# Mutations in a minibinder against a W-HTH DNA-binding domain protein

The starting design is a 64-residue minibinder that rests two helices and nearby loops against a W-HTH DNA-binding domain protein from unclassified Caudoviricetes. All structures and binding outcomes here are computed predictions, not experimental measurements.

Starting design: QTFEFDEEGRYVRNASGRVLSWRELLRRARAMAEAVIGDPDSELFDDHVHEKLYSVYEEFRASQ

Target: MTAEDSVISQFIAHEGVELSIVELMSMTCMNRNMVSSSIARIMKGDKLNNLVRTGYGRYTFKPNDDTKIHETAVQRLHRMFNEADSIGLKEIAKELDVHENYVHELISKVRRRHGVKVQRKVIYEVIK

The two are predicted to dock like this:
């Protein structure tokens, strides 16, 4: 049984349940890098229909949920830009569940891949 | 899960006081993700880089 097969088995056995990488490490007796690499290979190879990243190190297998498209962080950020005229860095980080430093990398990719024109503005909000 | 950075958000400090920069964290994470995904322009790449960032971060925080 390959590392990928072990992870696939856990997602199938726990359909609809959000599993963390830490839980998967325990369930499969694999280290963090083996689990995260297995998930990446499963998703790249489309081996589980509708395996969704729901947050940092958290994934859910929902094969019958046709109301949700497989949405990567880049895809979700692109959608957020289409839905709003402006959006804050902290809001992006929270929505994508990524560190603020990494949001800049995602913005750069959305601009390059989709041609989105985005300008960074610094705004001071007075709290009353 | 959060990253705890020192000094203007540029460094991570481990238990022994050693530091690792954000730039080096990112470099290592990208290398790991590229080894698995192959194509850095893949739609999955950034999600996996972010997973590897947490792995590098946690491993460094726990290191001597």
């Amino acid at each position: 049984m390959t590392a990928e097969d072990s992870v696939i088995s856990q997602f199938i056995a726990h359909e609809g349940v959000e599993l963390s990488i830490v839980e998967l490490m325990s369930m499969t007796c694999m280290n963090r890098n083996m689990v995260s690499s297995s998930i990446a290979r499963i998703m790249k190879g489309d081996k589980l229909n509708n395996l969704v990243r729901t947050g940092y190190g958290r994934y859910t297998f929902k094969p019958n949920d046709d109301t949700k498209i497989h949405e990567t962080a880049v895809q979700r950020l692109h959608r957020m830009f289409n839905e709003a005229d402006s959006i804050g860095l902290k809001e992006i980080a929270k929505e994508l569940d990524v560190h603020e430093n990494y949001v800049h990398e995602l913005i750069s990719k959305v601009r390059r891949r989709h041609g989105v024109k985005v300008q960074r503005k610094v705004i001071y909000e007075v709290i009353k | 899960q959060t990253f705890e950075f020192d000094e203007e958000g540029r460094y991570v400090r481990n238990a022994s006081g050693r530091v690792l920069s954000w730039r080096e964290l990112l470099r290592r994470a990208r290398a790991m993700a590229e080894a698995v995904i192959g194509d850095p322009d893949s739609e999955l790449f950034d999600d996996h880089v972010h997973e590897k960032l947490y792995s590098v971060y946690e491993e460094f925080r726990a290191s001597q």

Binder W22 and L26 on helix 1, with D46, V49, H50 and L53 on helix 2, gather around target Y102. The loop between the helices reaches target Q75, K109 and R113, while the binder's N-terminal stretch lies against target Y56, H99 and N101.

1. V49A gives a far poorer predicted binder than the starting design, which stays the current lead. The valine on helix 2 rests against target Y102, and the mutant cannot be placed reliably on the target. Alanine is probably too small to fill the space beside that ring.

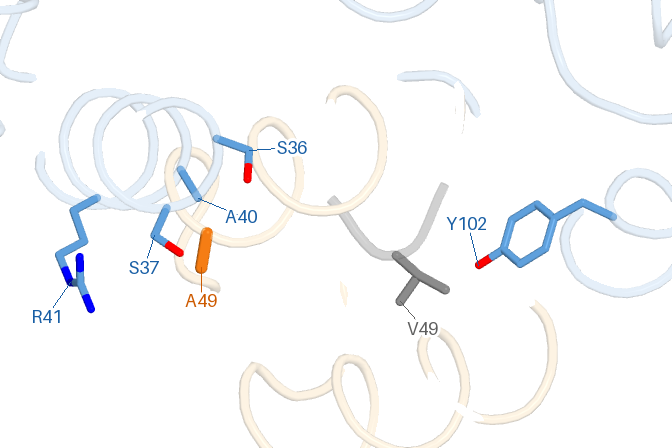
V49A overlaid on the earlier pose near target A40 and Y102, with the old side chain gray, the new one orange and target residues blue. The close-ups each come from a single predicted structure, whose polar contacts are dashed; the text follows the consensus of the predictions, so the two can differ.

2. With V36M, the modelled interface deteriorates sharply. The helix 1 valine lies against target S37 and R41, whereas methionine yields no dependable bound structure. Its longer chain may not fit so close to the target helix.

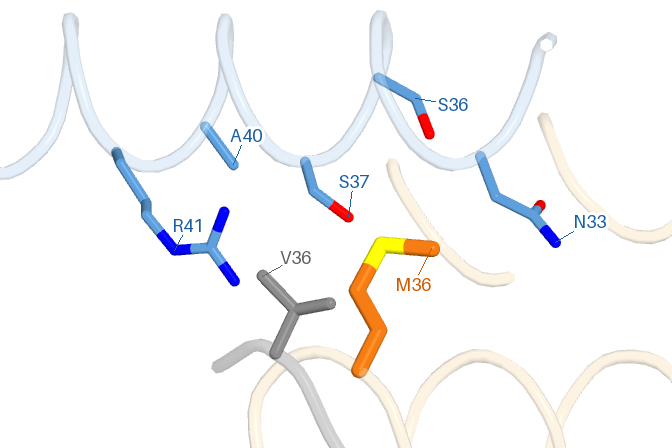
V36M beside target S37, A40 and R41.

3. F3L and F5Y together make a poorer predicted binder. The phenylalanines of the N-terminal loop lean on target H99, and the mutant's placement is uncertain. Either the ring removed at position 3 or the hydroxyl added at position 5 could be responsible.

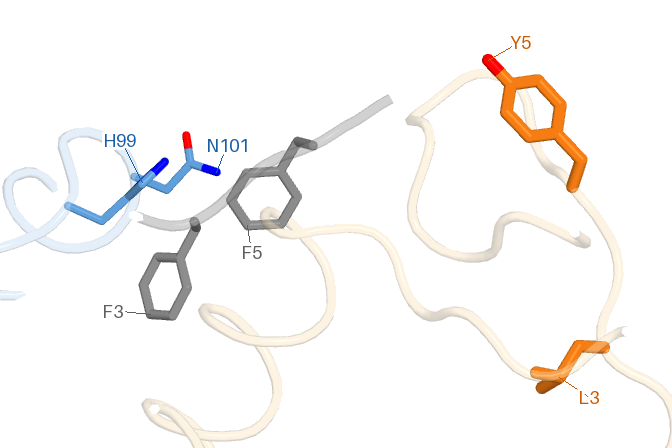
F3L and F5Y overlaid on the earlier pose, with target H99 and N101.

4. P40V and L44E improve the modelled interface, and this mutant becomes the current lead. Loop residue 40 trades a backbone hydrogen bond to target K109 for glancing contact with K109 and R113. On helix 2, leucine lay against target M43 and K44, but glutamate finds no lasting partner. Binder D46 gains a salt bridge to target R113 and a backbone hydrogen bond to Y102, losing its earlier Y102 bond and its packing against Y102 and L106. Added negative charge may suit this basic surface, though the mutations' effects are not separated here.

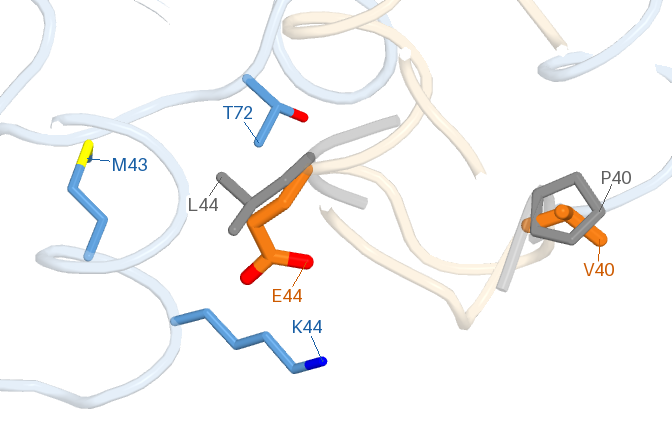
P40V and L44E, with target M43, K44 and T72.

5. E43D is a much poorer predicted binder. In the current lead, this loop glutamate hydrogen-bonds to target T72 and Q75, touches V74 and forms a salt bridge with R113. The mutant has no reliable placement. Aspartate keeps the charge but is one carbon shorter, so reach appears to matter.

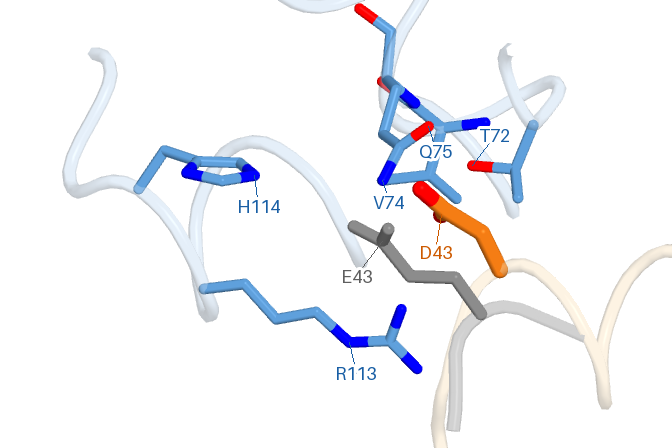
E43D overlaid on the earlier pose, with target T72, Q75 and R113.

6. The modelled interface deteriorates greatly with H50Y. The helix 2 histidine sits among target Y56, V98 and Y102 and hydrogen-bonds to the H99 backbone. Tyrosine leaves the bound arrangement uncertain, so there are no new contacts to explain the result.

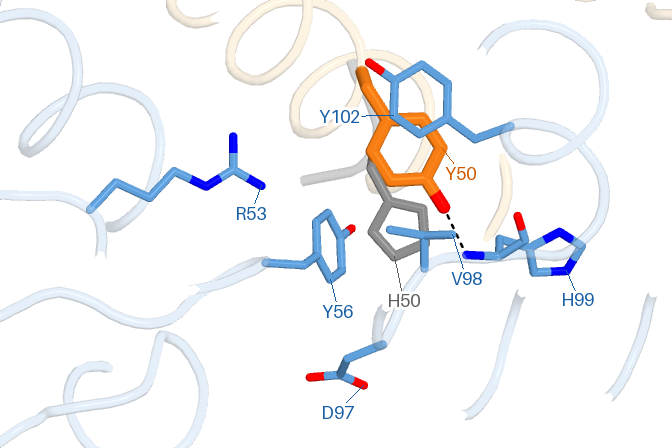
H50Y among target Y56, V98, H99 and Y102.

7. I37L is a better predicted binder and becomes the current lead. This helix 1 position keeps its backbone hydrogen bond to target K44, and leucine adds packing against A40 and K44, perhaps because it branches farther from the backbone. Binder S55 gains a hydrogen bond to target N33, while binder D41, E51 and E58 lose salt bridges.

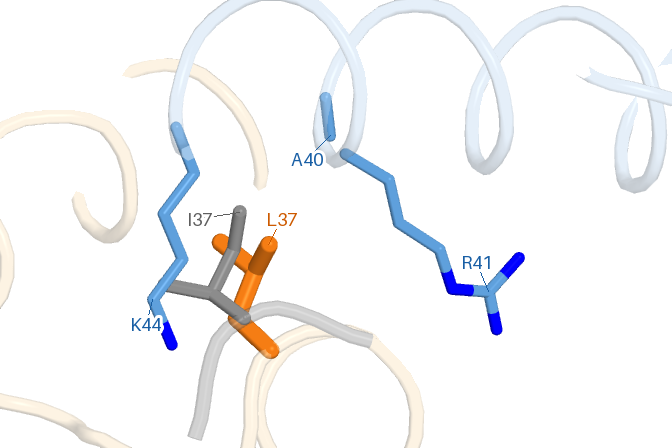
I37L beside target A40, R41 and K44.

8. W22I produces a far poorer predicted binder. Tryptophan on helix 1 covers target N101 and Y102, but isoleucine meets H99 instead. Binder G9 moves its backbone hydrogen bond from target N101 to H99, and binder Q1 and F3 lose their packing. The broad ring probably keeps this region aligned.

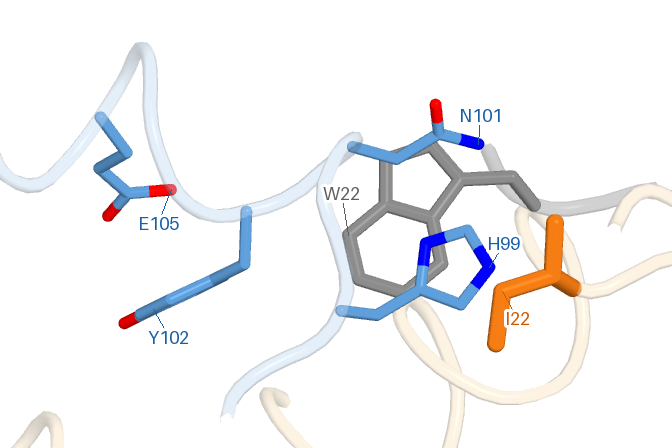
W22I with target H99, N101 and Y102.

9. H50Y, now made alongside L37, improves the modelled interface and is carried forward. Histidine in this background touches target V98 and Y102; tyrosine also reaches Y56 and hydrogen-bonds to the H99 backbone. Binder E51 regains its salt bridge to target R53, although binder S55 loses its hydrogen bond. Only I37L distinguishes this from mutant 6, suggesting that leucine seats the binder in a way that accommodates the larger ring.

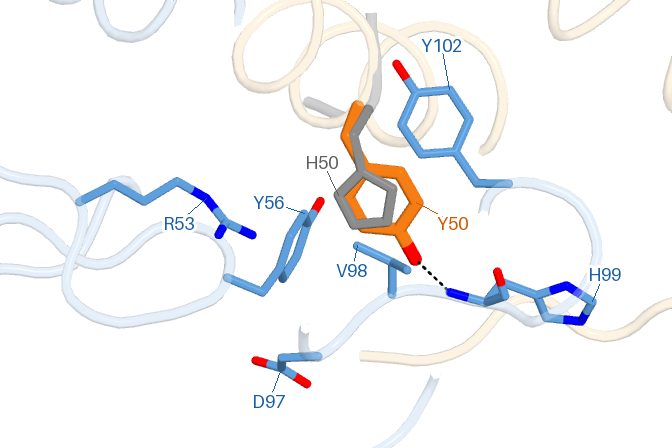
H50Y with target R53, Y56, V98, H99 and Y102.

10. With V49T, the modelled interface deteriorates severely. Valine still contacts target Y102 in the current lead, and threonine gives no trustworthy complex. The side chains are similar in size, so the likely cost is a hydroxyl in a spot that favors nonpolar packing.

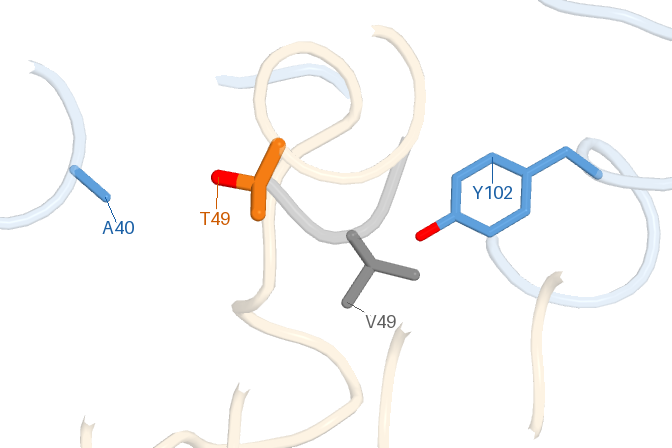
V49T overlaid on the earlier pose, with target A40 and Y102.

11. D41V with E51L makes a much poorer predicted binder. The loop aspartate only grazes target R113, and valine has no consistent contact. On helix 2, glutamate forms a salt bridge with target R53 and hydrogen-bonds to Y59 and the G57 backbone, while leucine merely rests against S36 and Y56. Binder L37 and L53 also lose packing. The missing polar bonds are a plausible cause, but D41V may contribute.

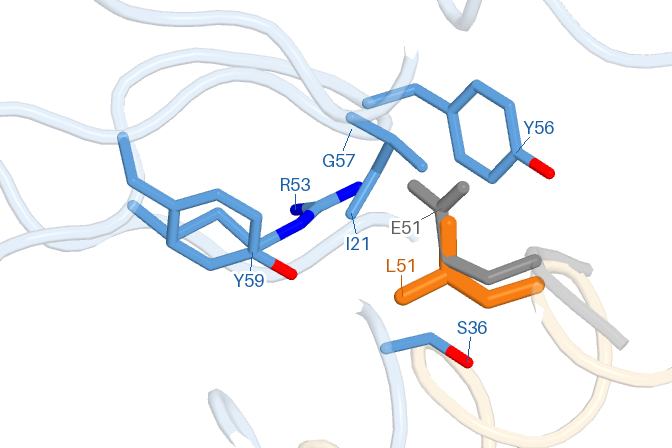
E51L among target S36, R53, Y56, G57 and Y59.

12. Y54F causes a large deterioration in the modelled interface. The helix 2 tyrosine lies against target Y56, and without its hydroxyl the binder cannot be positioned with confidence. That hydroxyl shows no hydrogen bond to the target, so the contacts leave this unexplained.

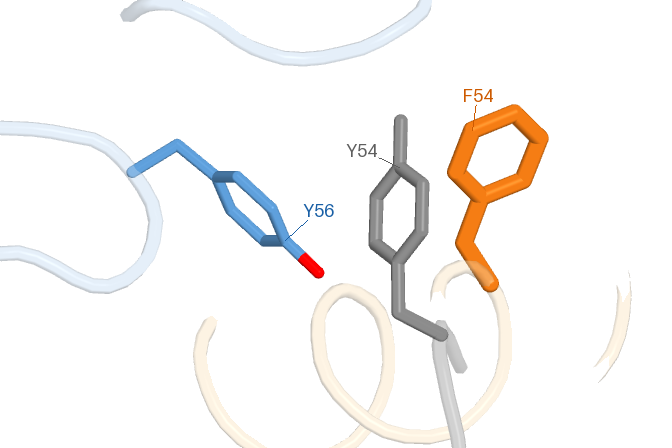
Y54F overlaid on the earlier pose beside target Y56.

13. V40P yields a better predicted binder, which becomes the current lead. Valine only brushes target K109, whereas the restored proline recovers the backbone hydrogen bond, possibly by stiffening the loop. Binder Y54 now meets target R32 in place of binder E58, and binder S55 bonds to target N33 again. This reversal suggests that L44E supplied the gain in mutant 4.

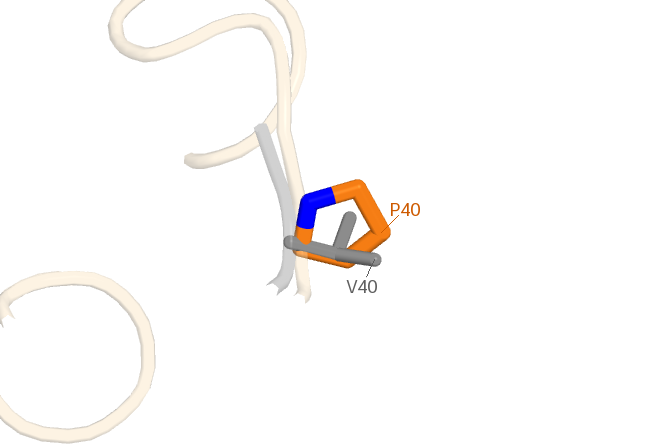
V40P, with no target residue near enough to be drawn.

14. V36T is a poorer predicted binder. Threonine preserves valine's packing against target S37 and R41 and adds a hydrogen bond to S37, but binder Y54 loses touch with target Y56. The new bond may not repay the cost of taking a hydroxyl out of water.

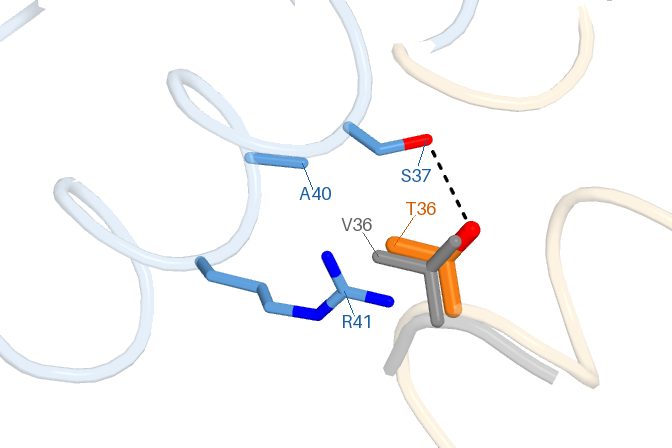
V36T beside target S37, A40 and R41.

15. The modelled interface deteriorates sharply with E51W. Glutamate hydrogen-bonds to target Y59 in the current lead, and the mutant has no well-defined placement. Tryptophan removes the carboxylate and adds considerable bulk, either of which could disturb this site.

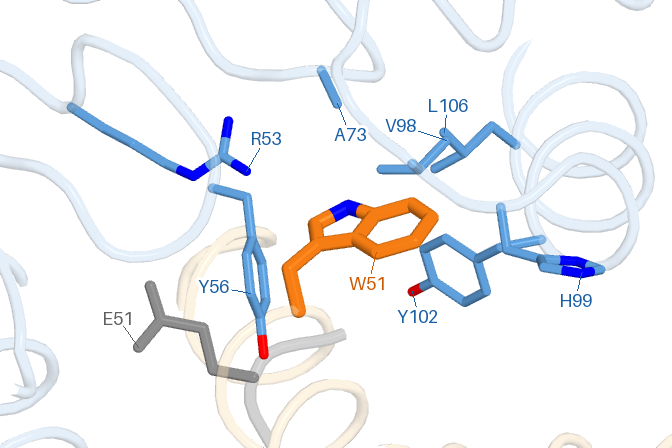
E51W overlaid on the earlier pose, with target R53, Y56, V98 and Y102.

16. E44N gives a far poorer predicted binder. Glutamate now rests against target M43, while the asparagine mutant cannot be placed reliably. The shorter, neutral side chain may offer neither the packing of the original leucine nor glutamate's attraction to nearby target K44.

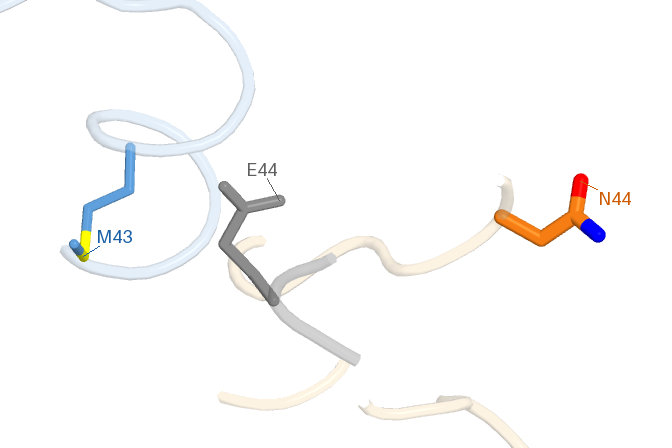
E44N overlaid on the earlier pose beside target M43.

17. K52L leaves predicted binding about the same and is not carried forward. The helix 2 lysine hydrogen-bonds to target S36 and S37, whereas leucine only skims N33 and S36. Those bonds may contribute little, or new packing between binder E44 and target K44 may offset their loss.

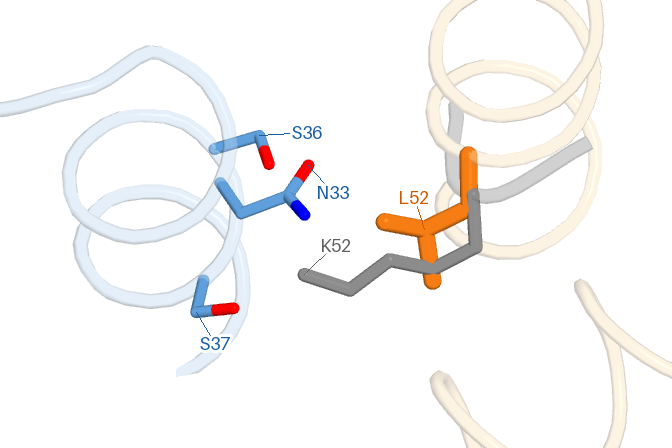
K52L near target N33, S36 and S37.

18. With D46T and E58Y, both on helix 2, the modelled interface deteriorates greatly. Threonine contacts target V74, Y102 and L106 but lacks aspartate's salt bridge to K109. Position 58, previously without a stable partner, now meets target R32, while binder Y54 loses that contact and binder S55 its hydrogen bond. The lost charge pair is a likely factor, though neither mutation is tested alone.

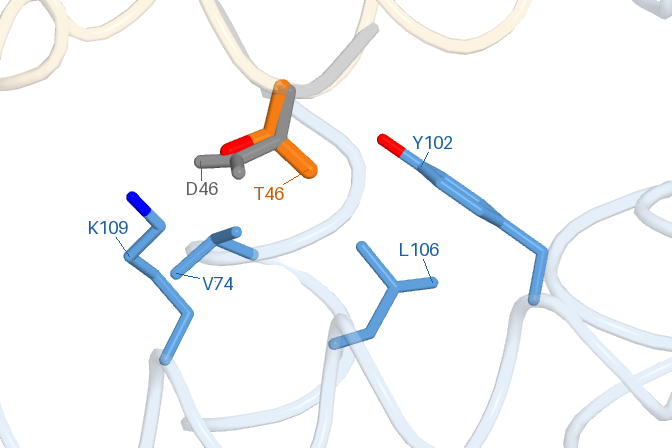
D46T among target V74, Y102, L106 and K109.

19. W22N is a much poorer predicted binder. Where tryptophan spans target N101 and Y102, asparagine hardly reaches N101, and binder H48 loses its packing against target S36. As with isoleucine, a smaller side chain seems unable to replace the ring.

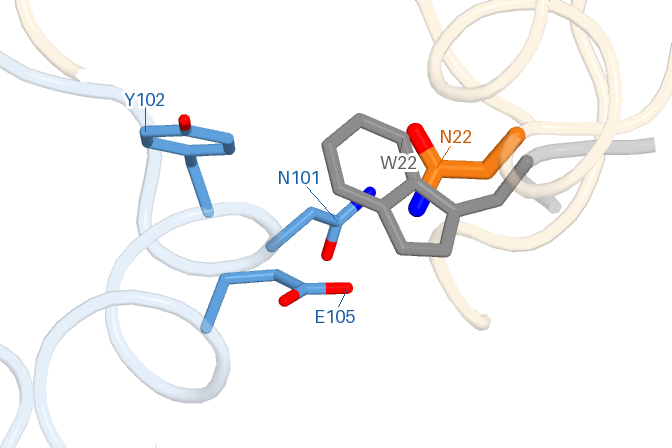
W22N with target N101, Y102 and E105.

The best design is mutant 13, which carries I37L, L44E and H50Y, with proline restored at position 40. It is a far better predicted binder than the starting design, and its interface is modelled with confidence.

Final design: QTFEFDEEGRYVRNASGRVLSWRELLRRARAMAEAVLGDPDSEEFDDHVYEKLYSVYEEFRASQ

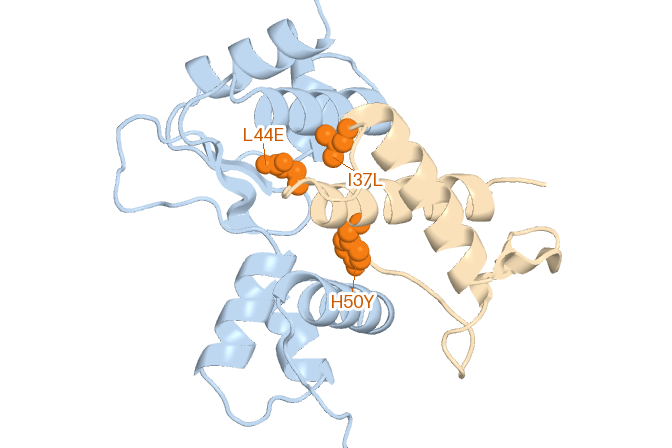
The whole final complex, with the target pale blue, the binder pale orange and the side chains of I37L, L44E and H50Y as orange spheres.

The predictions favor a nonpolar and aromatic cluster around target Y102, with a broad ring at binder position 22 and valine at 49. Against the target helix running from S37 to K44, they favor compact, nonpolar V36 and leucine at 37 on the binder. Tyrosine at binder position 50 helps only once L37 is present, and binder Y54 is favored over phenylalanine for reasons the contacts do not reveal.

Around this cluster, the target's basic and polar surface is predicted to suit acidic binder residues: E43 reaching target Q75 and R113, E44 beside target M43, and probably D46 at target K109 and E51 at target Y59. Proline is preferred to valine at binder position 40, while position 52 tolerates leucine. The changes to avoid in the binder are shrinking W22, V49 or E43, lengthening V36, making V36 or V49 polar, and giving up those acidic side chains.